# Mutations in a minibinder against a Chitinophaga DUF4906 domain-containing protein

The target is a DUF4906 domain-containing protein from Chitinophaga.

Target sequence: MLTIKNYASKLGAVAILLGVTFAACKDDDAPASPTLRSKEFKLIKAISLTDSTQIGTVKLSENLDSSVNLSLTLSKTTKDTAHKVYVIYGVAATPLTDTIFKGNLTGTGASASVDIWKNLKTVTVNGQVRNFRYDSALAISAFAKVRFSAAKDSVIAIGNILKSAK

Starting binder sequence: SEVAEIIAAIAEAGQDAAALRRIQRRIRRYKRRRREPLSEDEYDLITVVVVYLSENLGKNPEIREVIRLLEALL

Modelled complex:
Amino acid sequence: MLTIKNYASKLGAVAILLGVTFAACKDDDAPASPTLRSKEFKLIKAISLTDSTQIGTVKLSENLDSSVNLSLTLSKTTKDTAHKVYVIYGVAATPLTDTIFKGNLTGTGASASVDIWKNLKTVTVNGQVRNFRYDSALAISAFAKVRFSAAKDSVIAIGNILKSAK
Amino acid sequence: SEVAEIIAAIAEAGQDAAALRRIQRRIRRYKRRRREPLSEDEYDLITVVVVYLSENLGKNPEIREVIRLLEALL
């Protein structure tokens, strides 16, 4: 179980309650294969004023046990470089101060990925464990930012994700 | 598009204060006159420009005003 205290303090104001209308007879009549949801968000080059080509993706996906994955992939990386990956509350143009994730994506010279969330099922809000589901994730205003490395801290990729995506 | 032309003007201006002040007026005029929300591509382009200017030129006061005006379009 992963505890995301900084994330939880921001989530309370933006929780989305989906309207639940049960047709209980439909749920009992036939077993159906679960349809697992996923959504991808663009990461755009941020190395010039005029190049906005996509350089990667962030993918939100639902697992069979209702846990949630969030992963970041760059299409092209620099071999043996620790690219610095951040997921931050807000939107890229007007960020908030709290950070959901800081980590490294190790470059391979080609495509490479890092897991931001893996099998996340609960969060802790004010000392209380709460369920965290695919729709909970979509309610978060956040963006992803990638810096080349700790030593060369220029931004190479940026993208609004989750609720912040258009 | 007008957004693409504004971005091109920003790139050409560098840190020239007079050029940047003309660009500020152009952005204010665009905001006043536009009838449609930004397209997805326009939104992405403005977002990248705001991040780039903030990271590389954010100490220049004329650039800061360009950033503020671009943010107001989002």

All structures and binding outcomes here are computed predictions, not experimental measurements.

## Tyrosine in place of Leu53

Problem. With tyrosine in place of Leu53 on helix 3, how well does the binder bind?

Solution. Probably less well than before. Leu53 rests against the target's Leu49, whereas the variant cannot be placed on the target with confidence. The larger ring may not fit where leucine does. The starting design remains the baseline.

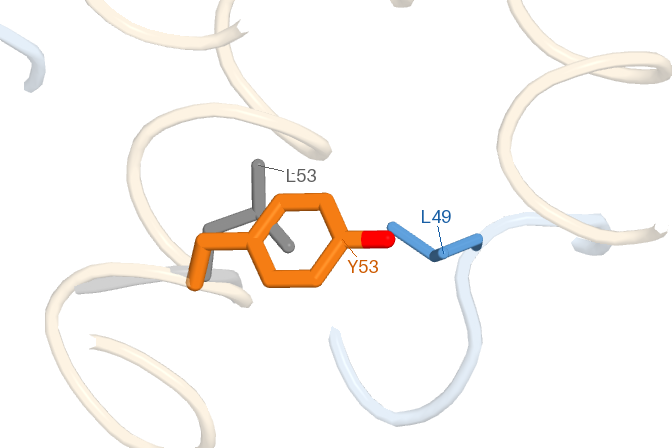
Tyrosine (orange) in place of Leu53 (gray), with the target's Leu49 in blue. Throughout, dashed lines are the polar contacts of just the one model drawn; some don't hold up in repeat predictions, and the text doesn't count them.

## Arginine in place of Glu71

Problem. Does arginine in place of Glu71, on helix 4, weaken or strengthen the binder's grip?

Solution. It strengthens the predicted grip greatly. Glutamate only lies against the target's Thr94. Arginine keeps that contact and adds a hydrogen bond to the backbone of neighboring Ala93. Its long side chain can donate to a backbone carbonyl, as glutamate cannot, which likely explains the gain. This variant becomes the baseline.

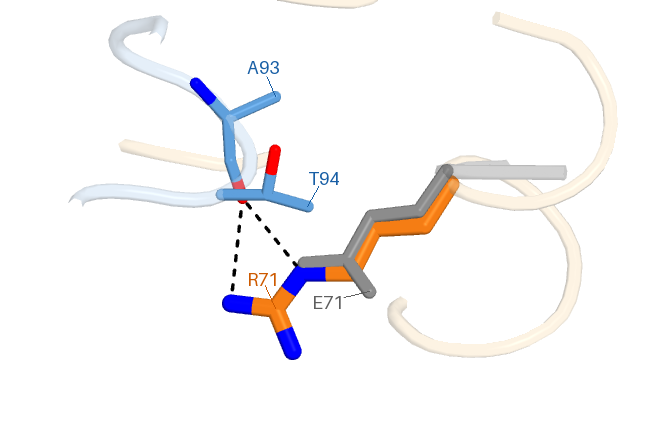
Arginine in place of Glu71, with the target's Ala93 and Thr94.

## Phenylalanine in place of Glu55

Problem. Is binding better with phenylalanine in place of Glu55 on the binder's helix 3, or not?

Solution. No, it is predicted to be far worse. Glu55 forms a salt bridge with the target's Arg147 and touches Val155. Phenylalanine lies against the target's Asp153 and Val155, but the neutral ring apparently cannot make up for the lost charge pair. Glu55 stays.

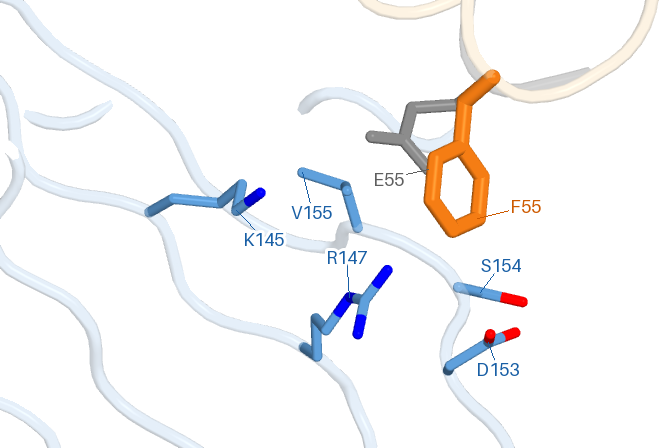
Phenylalanine in place of Glu55, with the target's Lys145, Arg147, Asp153 and Val155.

## Glutamate in place of Asp16 and arginine in place of Tyr43

Problem. How well does the binder bind with glutamate in place of Asp16, in a loop, and arginine in place of Tyr43, on helix 3?

Solution. Probably about as well as before. Neither acid at position 16 makes lasting contact with the target. Tyr43 leans on the target's Lys166, which arginine only grazes, suggesting that this contact matters little. Neither mutation is kept.

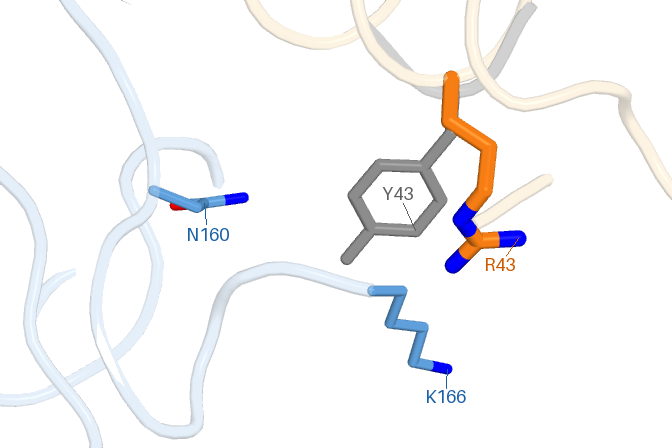
Arginine in place of Tyr43, with the target's Asn160 and Lys166.

## Glycine in place of Ala11

Problem. Does glycine in place of Ala11, on helix 1, loosen or tighten the binder's hold?

Solution. It loosens the predicted hold. Alanine's methyl group sits against the target's Leu49, which glycine hardly reaches. The cost may come from that lost packing, from glycine's tendency to destabilize helices, or from both. Ala11 stays.

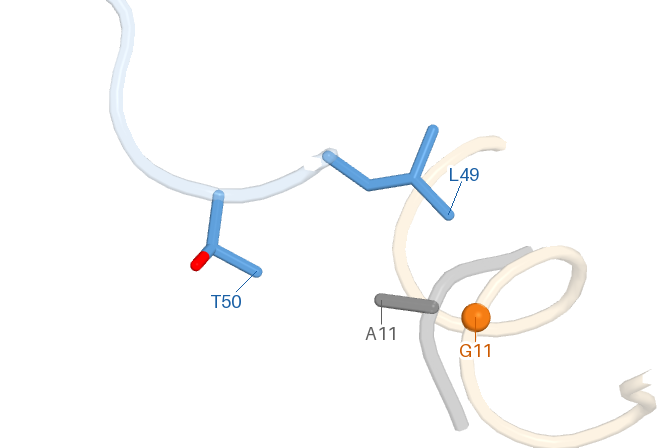
Glycine in place of Ala11, with the target's Leu49 and Thr50.

## Tryptophan in place of Val51

Problem. Does tryptophan in place of Val51, on the binder's helix 3, improve binding or not?

Solution. No, modelled binding is much worse. Val51 nestles against the target's Ala92 and Ile158, a nonpolar spot formed by a loop and a strand. The variant has no reliable bound arrangement, plausibly because the indole is too large for that space. The baseline is unchanged.

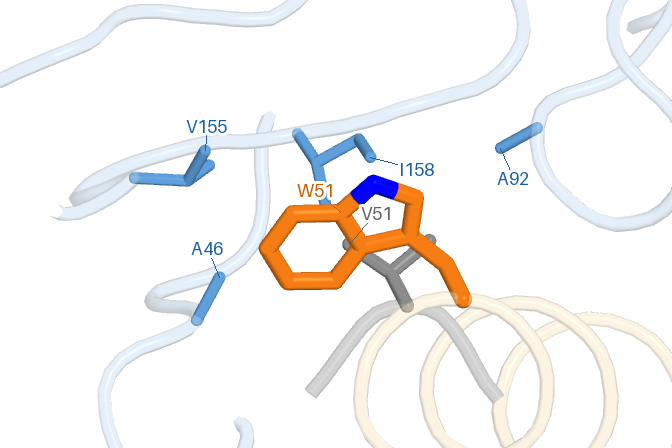
Tryptophan in place of Val51, with the target's Ala46, Ala92, Val155 and Ile158.

## Isoleucine in place of Ala11 and histidine in place of Glu55

Problem. With isoleucine in place of Ala11 and histidine in place of Glu55, how well does the binder bind?

Solution. Probably far less well. Isoleucine reaches the target's Thr50 as well as Leu49, but the binder's Leu53 loses its contact with Leu49. Histidine touches the target's Asp153 and Val155 and hydrogen-bonds to the Asp153 backbone, while the salt bridge to Arg147 disappears. Either loss could be responsible, and both mutations are dropped.

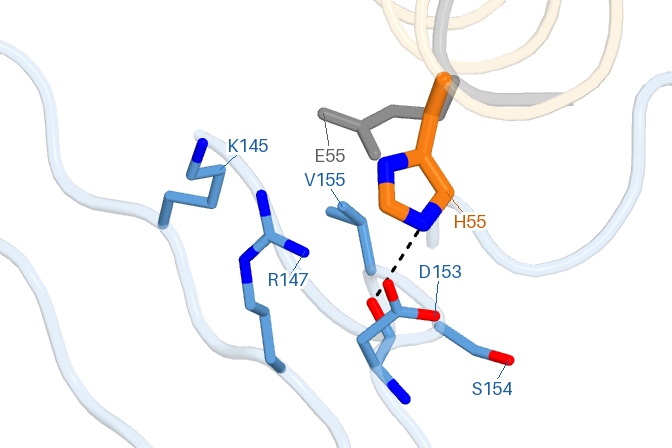
Histidine in place of Glu55, with the target's Lys145, Arg147, Asp153 and Val155.

## Alanine in place of Val49

Problem. Is the binder's grip weakened or strengthened by alanine in place of Val49 on helix 3?

Solution. Strengthened, according to the prediction. The binder's Val49 presses on the target's Leu49, and alanine scarcely touches it. However, the binder's Ile7 and Ile10 now both meet that leucine. The smaller side chain seems to make room for helix 1 to close around it. Ala49 joins Arg71 in the baseline.

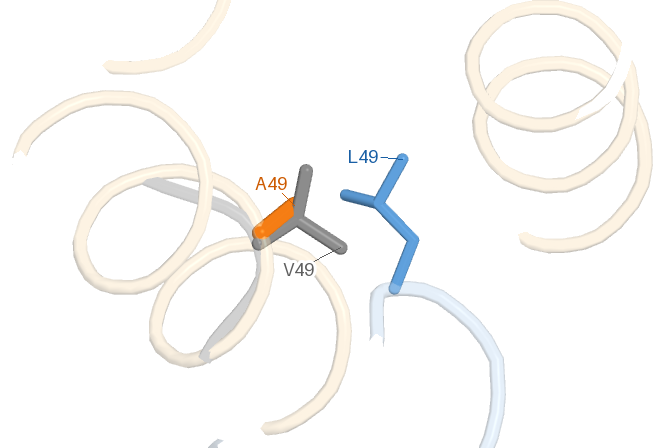
Alanine in place of the binder's Val49, with the target's Leu49.

## Arginine in place of Leu45 and lysine in place of Glu65

Problem. Is binding better with arginine in place of Leu45 on the binder's helix 3 and lysine in place of Glu65 on helix 4, or not?

Solution. Yes, predicted binding is better. Leu45 skims the target's Ser52, and arginine skims both Ser52 and Thr50. Position 65 has no lasting target contact either way, while the binder's Val48 gains contact with the target's Ser52. These small shifts do not clearly explain the gain, and neither mutation can be credited alone. Both enter the baseline.

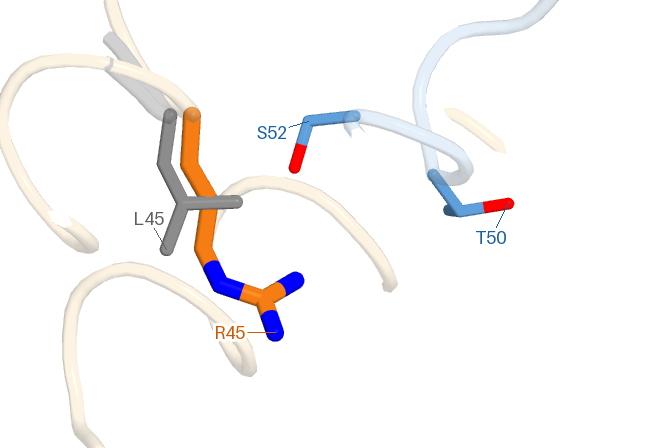
Arginine in place of Leu45, with the target's Thr50 and Ser52.

## Lysine in place of Leu53

Problem. How well does the binder bind with lysine in place of Leu53?

Solution. Probably less well than the baseline. Lysine still touches the target's Leu49, but the binder's Glu55 loses the salt bridge it makes to the target's Lys145 in this baseline. A charged side chain is likely a poorer partner for leucine, and it may also disturb the nearby charge pair. Leu53 stays.

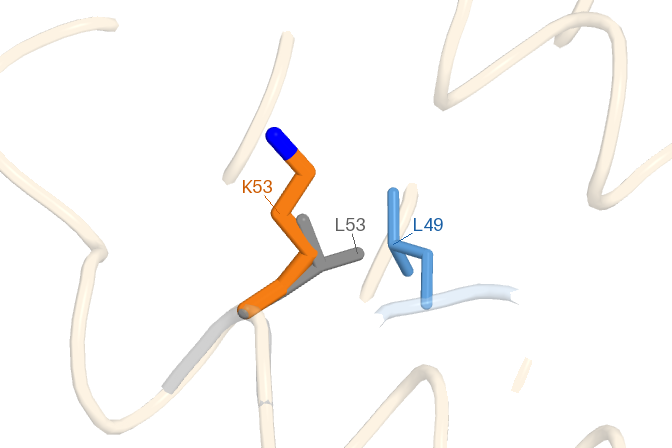
Lysine in place of Leu53, with the target's Leu49.

## Lysine in place of Tyr43 and isoleucine in place of Val48

Problem. Do lysine in place of Tyr43 and isoleucine in place of Val48, both on helix 3, weaken or strengthen the binder's grip?

Solution. They weaken the computed grip sharply. Tyr43 brushes the target's Val91 and Asn160, whereas lysine has no steady partner. At position 48, isoleucine keeps contact with the target's Ile44 but exchanges Ser52 for Ala46. The binder's Glu40 also loses its salt bridge to the target's Lys42. Added bulk or added positive charge could be the cause, and neither mutation is kept.

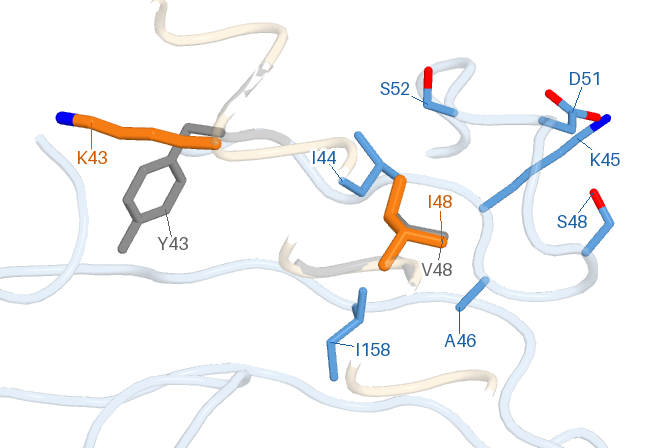
Isoleucine in place of Val48 and lysine in place of Tyr43, with target residues including Ile44, Ala46 and Ser52.

## Tyrosine in place of Leu53 in the current baseline

Problem. Now that the binder carries Arg45, Ala49, Lys65 and Arg71, is binding better with tyrosine in place of Leu53, or not?

Solution. No, it is expected to be far worse. Both side chains touch the target's Leu49, so the contacts alone do not explain the drop. Tyrosine loses in two backgrounds, which suggests a preference for leucine's shape and wholly nonpolar character. The baseline stands.

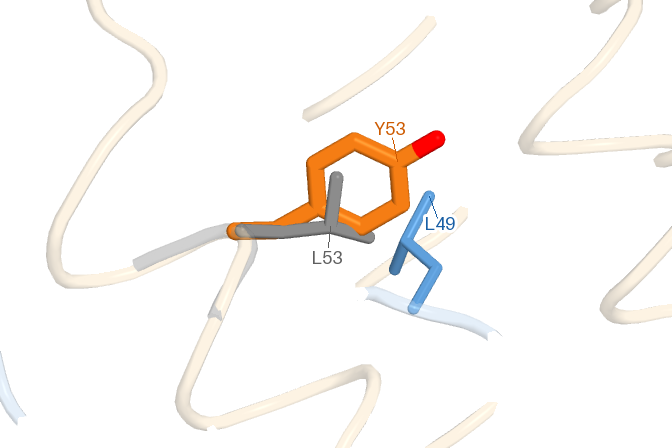
Tyrosine in place of Leu53, with the target's Leu49.

## Methionine in place of Asp44 and tryptophan in place of Leu74

Problem. With methionine in place of Asp44 on helix 3 and tryptophan in place of Leu74 at the chain's end, how well does the binder bind?

Solution. Probably much less well. Methionine preserves contact with the target's Ile44 but cannot form aspartate's salt bridge to Lys42. The binder's Glu40 loses its bridge to that lysine too, and Val48 parts from the target's Ser52. Tryptophan lies against the target's Val91 and Ala93, where leucine only grazes Ala93. The lost salt bridges plausibly outweigh this packing, though the mutations are not tested apart. Both are dropped.

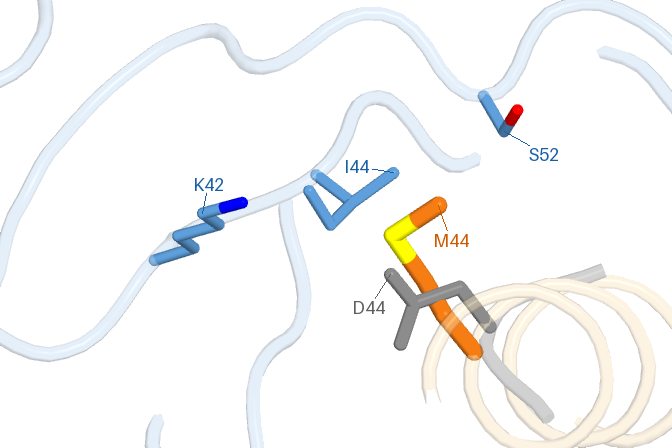
Methionine in place of Asp44, with the target's Lys42, Ile44 and Ser52.

## Arginine in place of Glu55

Problem. Does arginine in place of Glu55 loosen or tighten the binder's hold?

Solution. It loosens the modelled hold greatly. Glutamate pairs with the target's Lys145 and Arg147. Arginine keeps contact with the target's Val155 and engages Asp153 through a salt bridge and a backbone hydrogen bond. Yet it gives up both original bridges and brings positive charge close to Lys145, which likely costs more than the new bonds return. Glu55 stays.

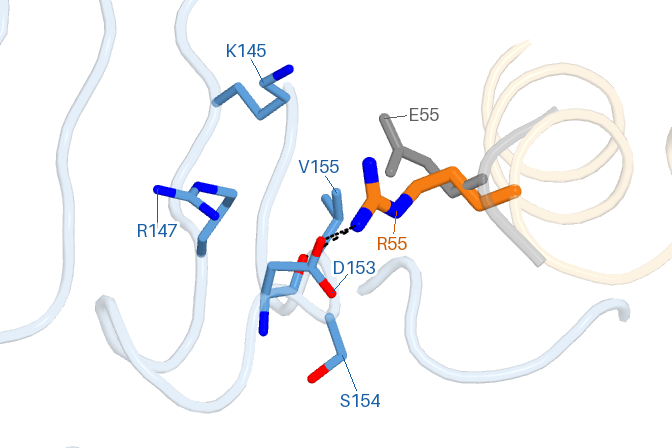
Arginine in place of Glu55, with the target's Lys145, Arg147, Asp153 and Val155.

## Tyrosine in place of Ile7 and valine in place of Ala11

Problem. Do tyrosine in place of Ile7 and valine in place of Ala11, on the binder's helix 1, improve binding or not?

Solution. No, predicted binding is much worse. Both positions still touch the target's Leu49, and tyrosine adds a hydrogen bond to its backbone. The binder's Ile10 and Leu53, however, lose contact with that leucine, as though the added bulk crowds them away. Neither mutation is carried forward.

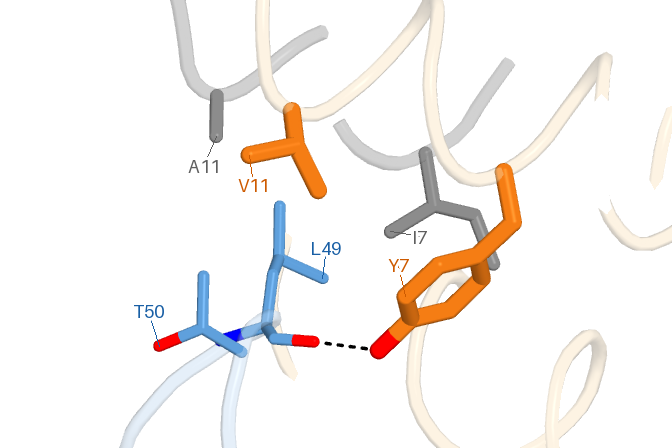
Tyrosine in place of Ile7 and valine in place of Ala11, with the target's Leu49 and Thr50.

## Lysine in place of Glu55

Problem. How well does the binder bind with lysine in place of Glu55?

Solution. Probably less well than before. Lysine lies against the target's Asp153 and forms a salt bridge with it, leaving behind the target's Lys145, Arg147 and Val155. Pairing with the acid appears to be worth less than pairing with the basic residues. The baseline is unchanged.

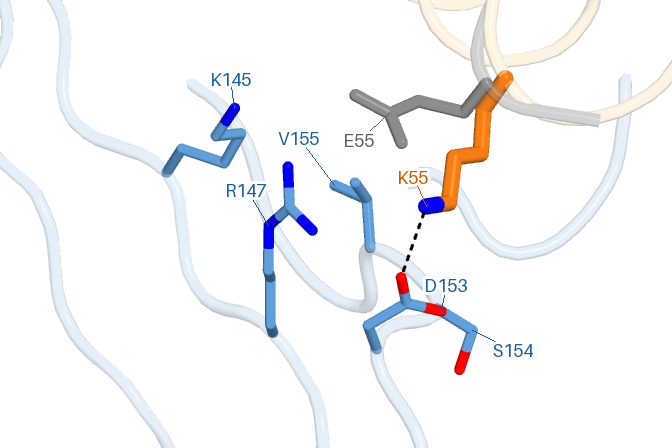
Lysine in place of Glu55, with the target's Lys145, Arg147, Asp153 and Val155.

## Aspartate in place of Glu40 and lysine in place of Arg45

Problem. Do aspartate in place of Glu40 and lysine in place of Arg45, on helix 3, weaken or strengthen the binder's grip?

Solution. Neither, as the predicted grip is essentially unchanged. The shorter aspartate loses glutamate's packing and salt bridge with the target's Lys42 and merely brushes Lys166. Lysine grazes the target's Ser52, much as arginine grazes Thr50 and Ser52. The bridge from position 40 may be dispensable because the binder's Asp44 also pairs with Lys42. The baseline keeps Glu40 and Arg45.

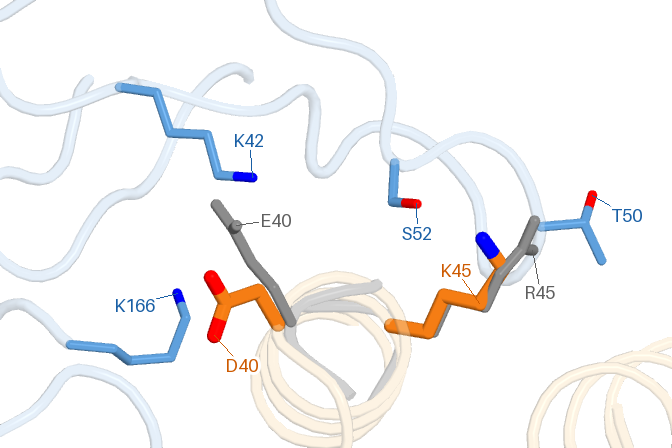
Aspartate in place of Glu40 and lysine in place of Arg45, with the target's Lys42, Thr50, Ser52 and Lys166.

## Leucine in place of Glu55

Problem. Is binding better with leucine in place of the binder's Glu55, or not?

Solution. No, it is computed to be far worse. Leucine retains contact with the target's Val155 but offers no charge to Lys145 or Arg147. This points to the salt bridges as glutamate's main contribution. Glu55 stays.

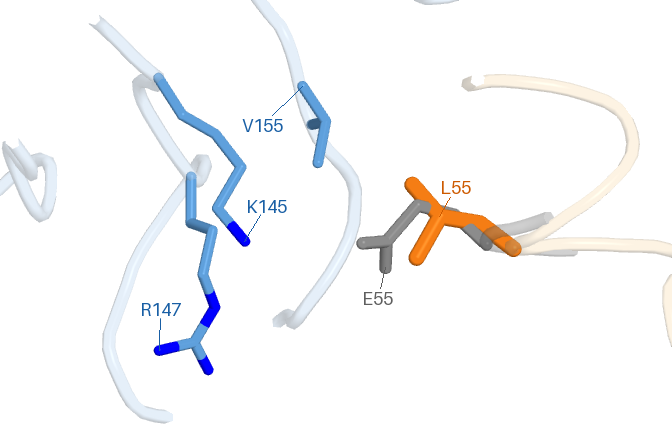
Leucine in place of Glu55, with the target's Lys145, Arg147 and Val155.

## Tyrosine in place of Glu55

Problem. With tyrosine in place of Glu55, how well does the binder bind?

Solution. Probably less well than the baseline. Tyrosine rests on the target's Lys145 and Val155 and hydrogen-bonds to Lys145, but both salt bridges are gone. That hydrogen bond may explain why it costs less than leucine does. The mutation is not kept.

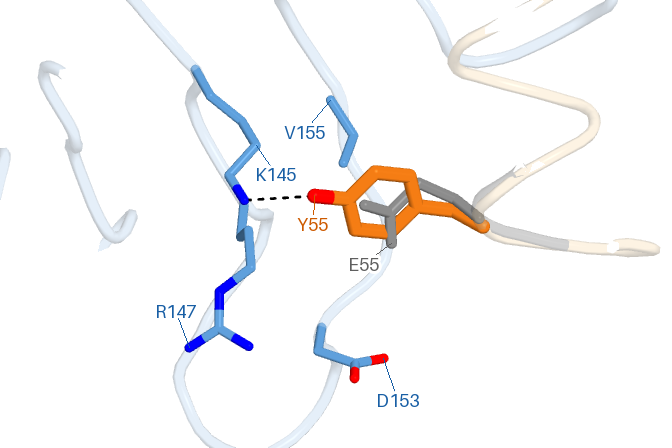
Tyrosine in place of Glu55, with the target's Lys145, Arg147, Asp153 and Val155.

## The resulting design and what the target wants

The best design carries arginine in place of Leu45, alanine in place of Val49, lysine in place of Glu65 and arginine in place of Glu71. It is predicted to bind far better than the start, and its interface is modelled with confidence.

Final binder sequence: SEVAEIIAAIAEAGQDAAALRRIQRRIRRYKRRRREPLSEDEYDRITVAVVYLSENLGKNPEIRKVIRLLRALL

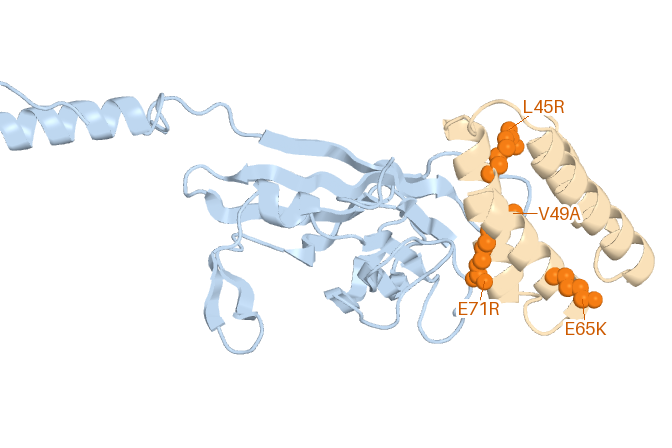
The final complex, with the target in pale blue, the binder in pale orange and the side chains that differ from the start as orange spheres.

The predictions favor a snug nonpolar pocket for the target's Leu49, built from the binder's Ile7, Ile10, Ala11, Tyr52 and Leu53, with a small alanine at binder position 49. Nearby, compact valines at positions 48, 50 and 51 cover the target's Ile44, Ala92, Ala93 and Ile158. The roles of Val50 and Tyr52 rest on contacts alone, since neither is varied.

Around this core, the predictions favor glutamate at binder position 55, facing the target's Lys145 and Arg147, and arginine at 71, reaching the backbone of the target's Ala93. An acid facing the target's Lys42 also appears useful, with the binder's Asp44 perhaps more important than Glu40. The binder's Arg45 and Lys65 are supported only as a pair.

The predictions argue against glycine at binder position 11, tryptophan at 51, tyrosine or lysine at 53, and enlarging positions 7 and 11 together. They also disfavor every neutral or positive replacement tried for Glu55, even those that make new contacts.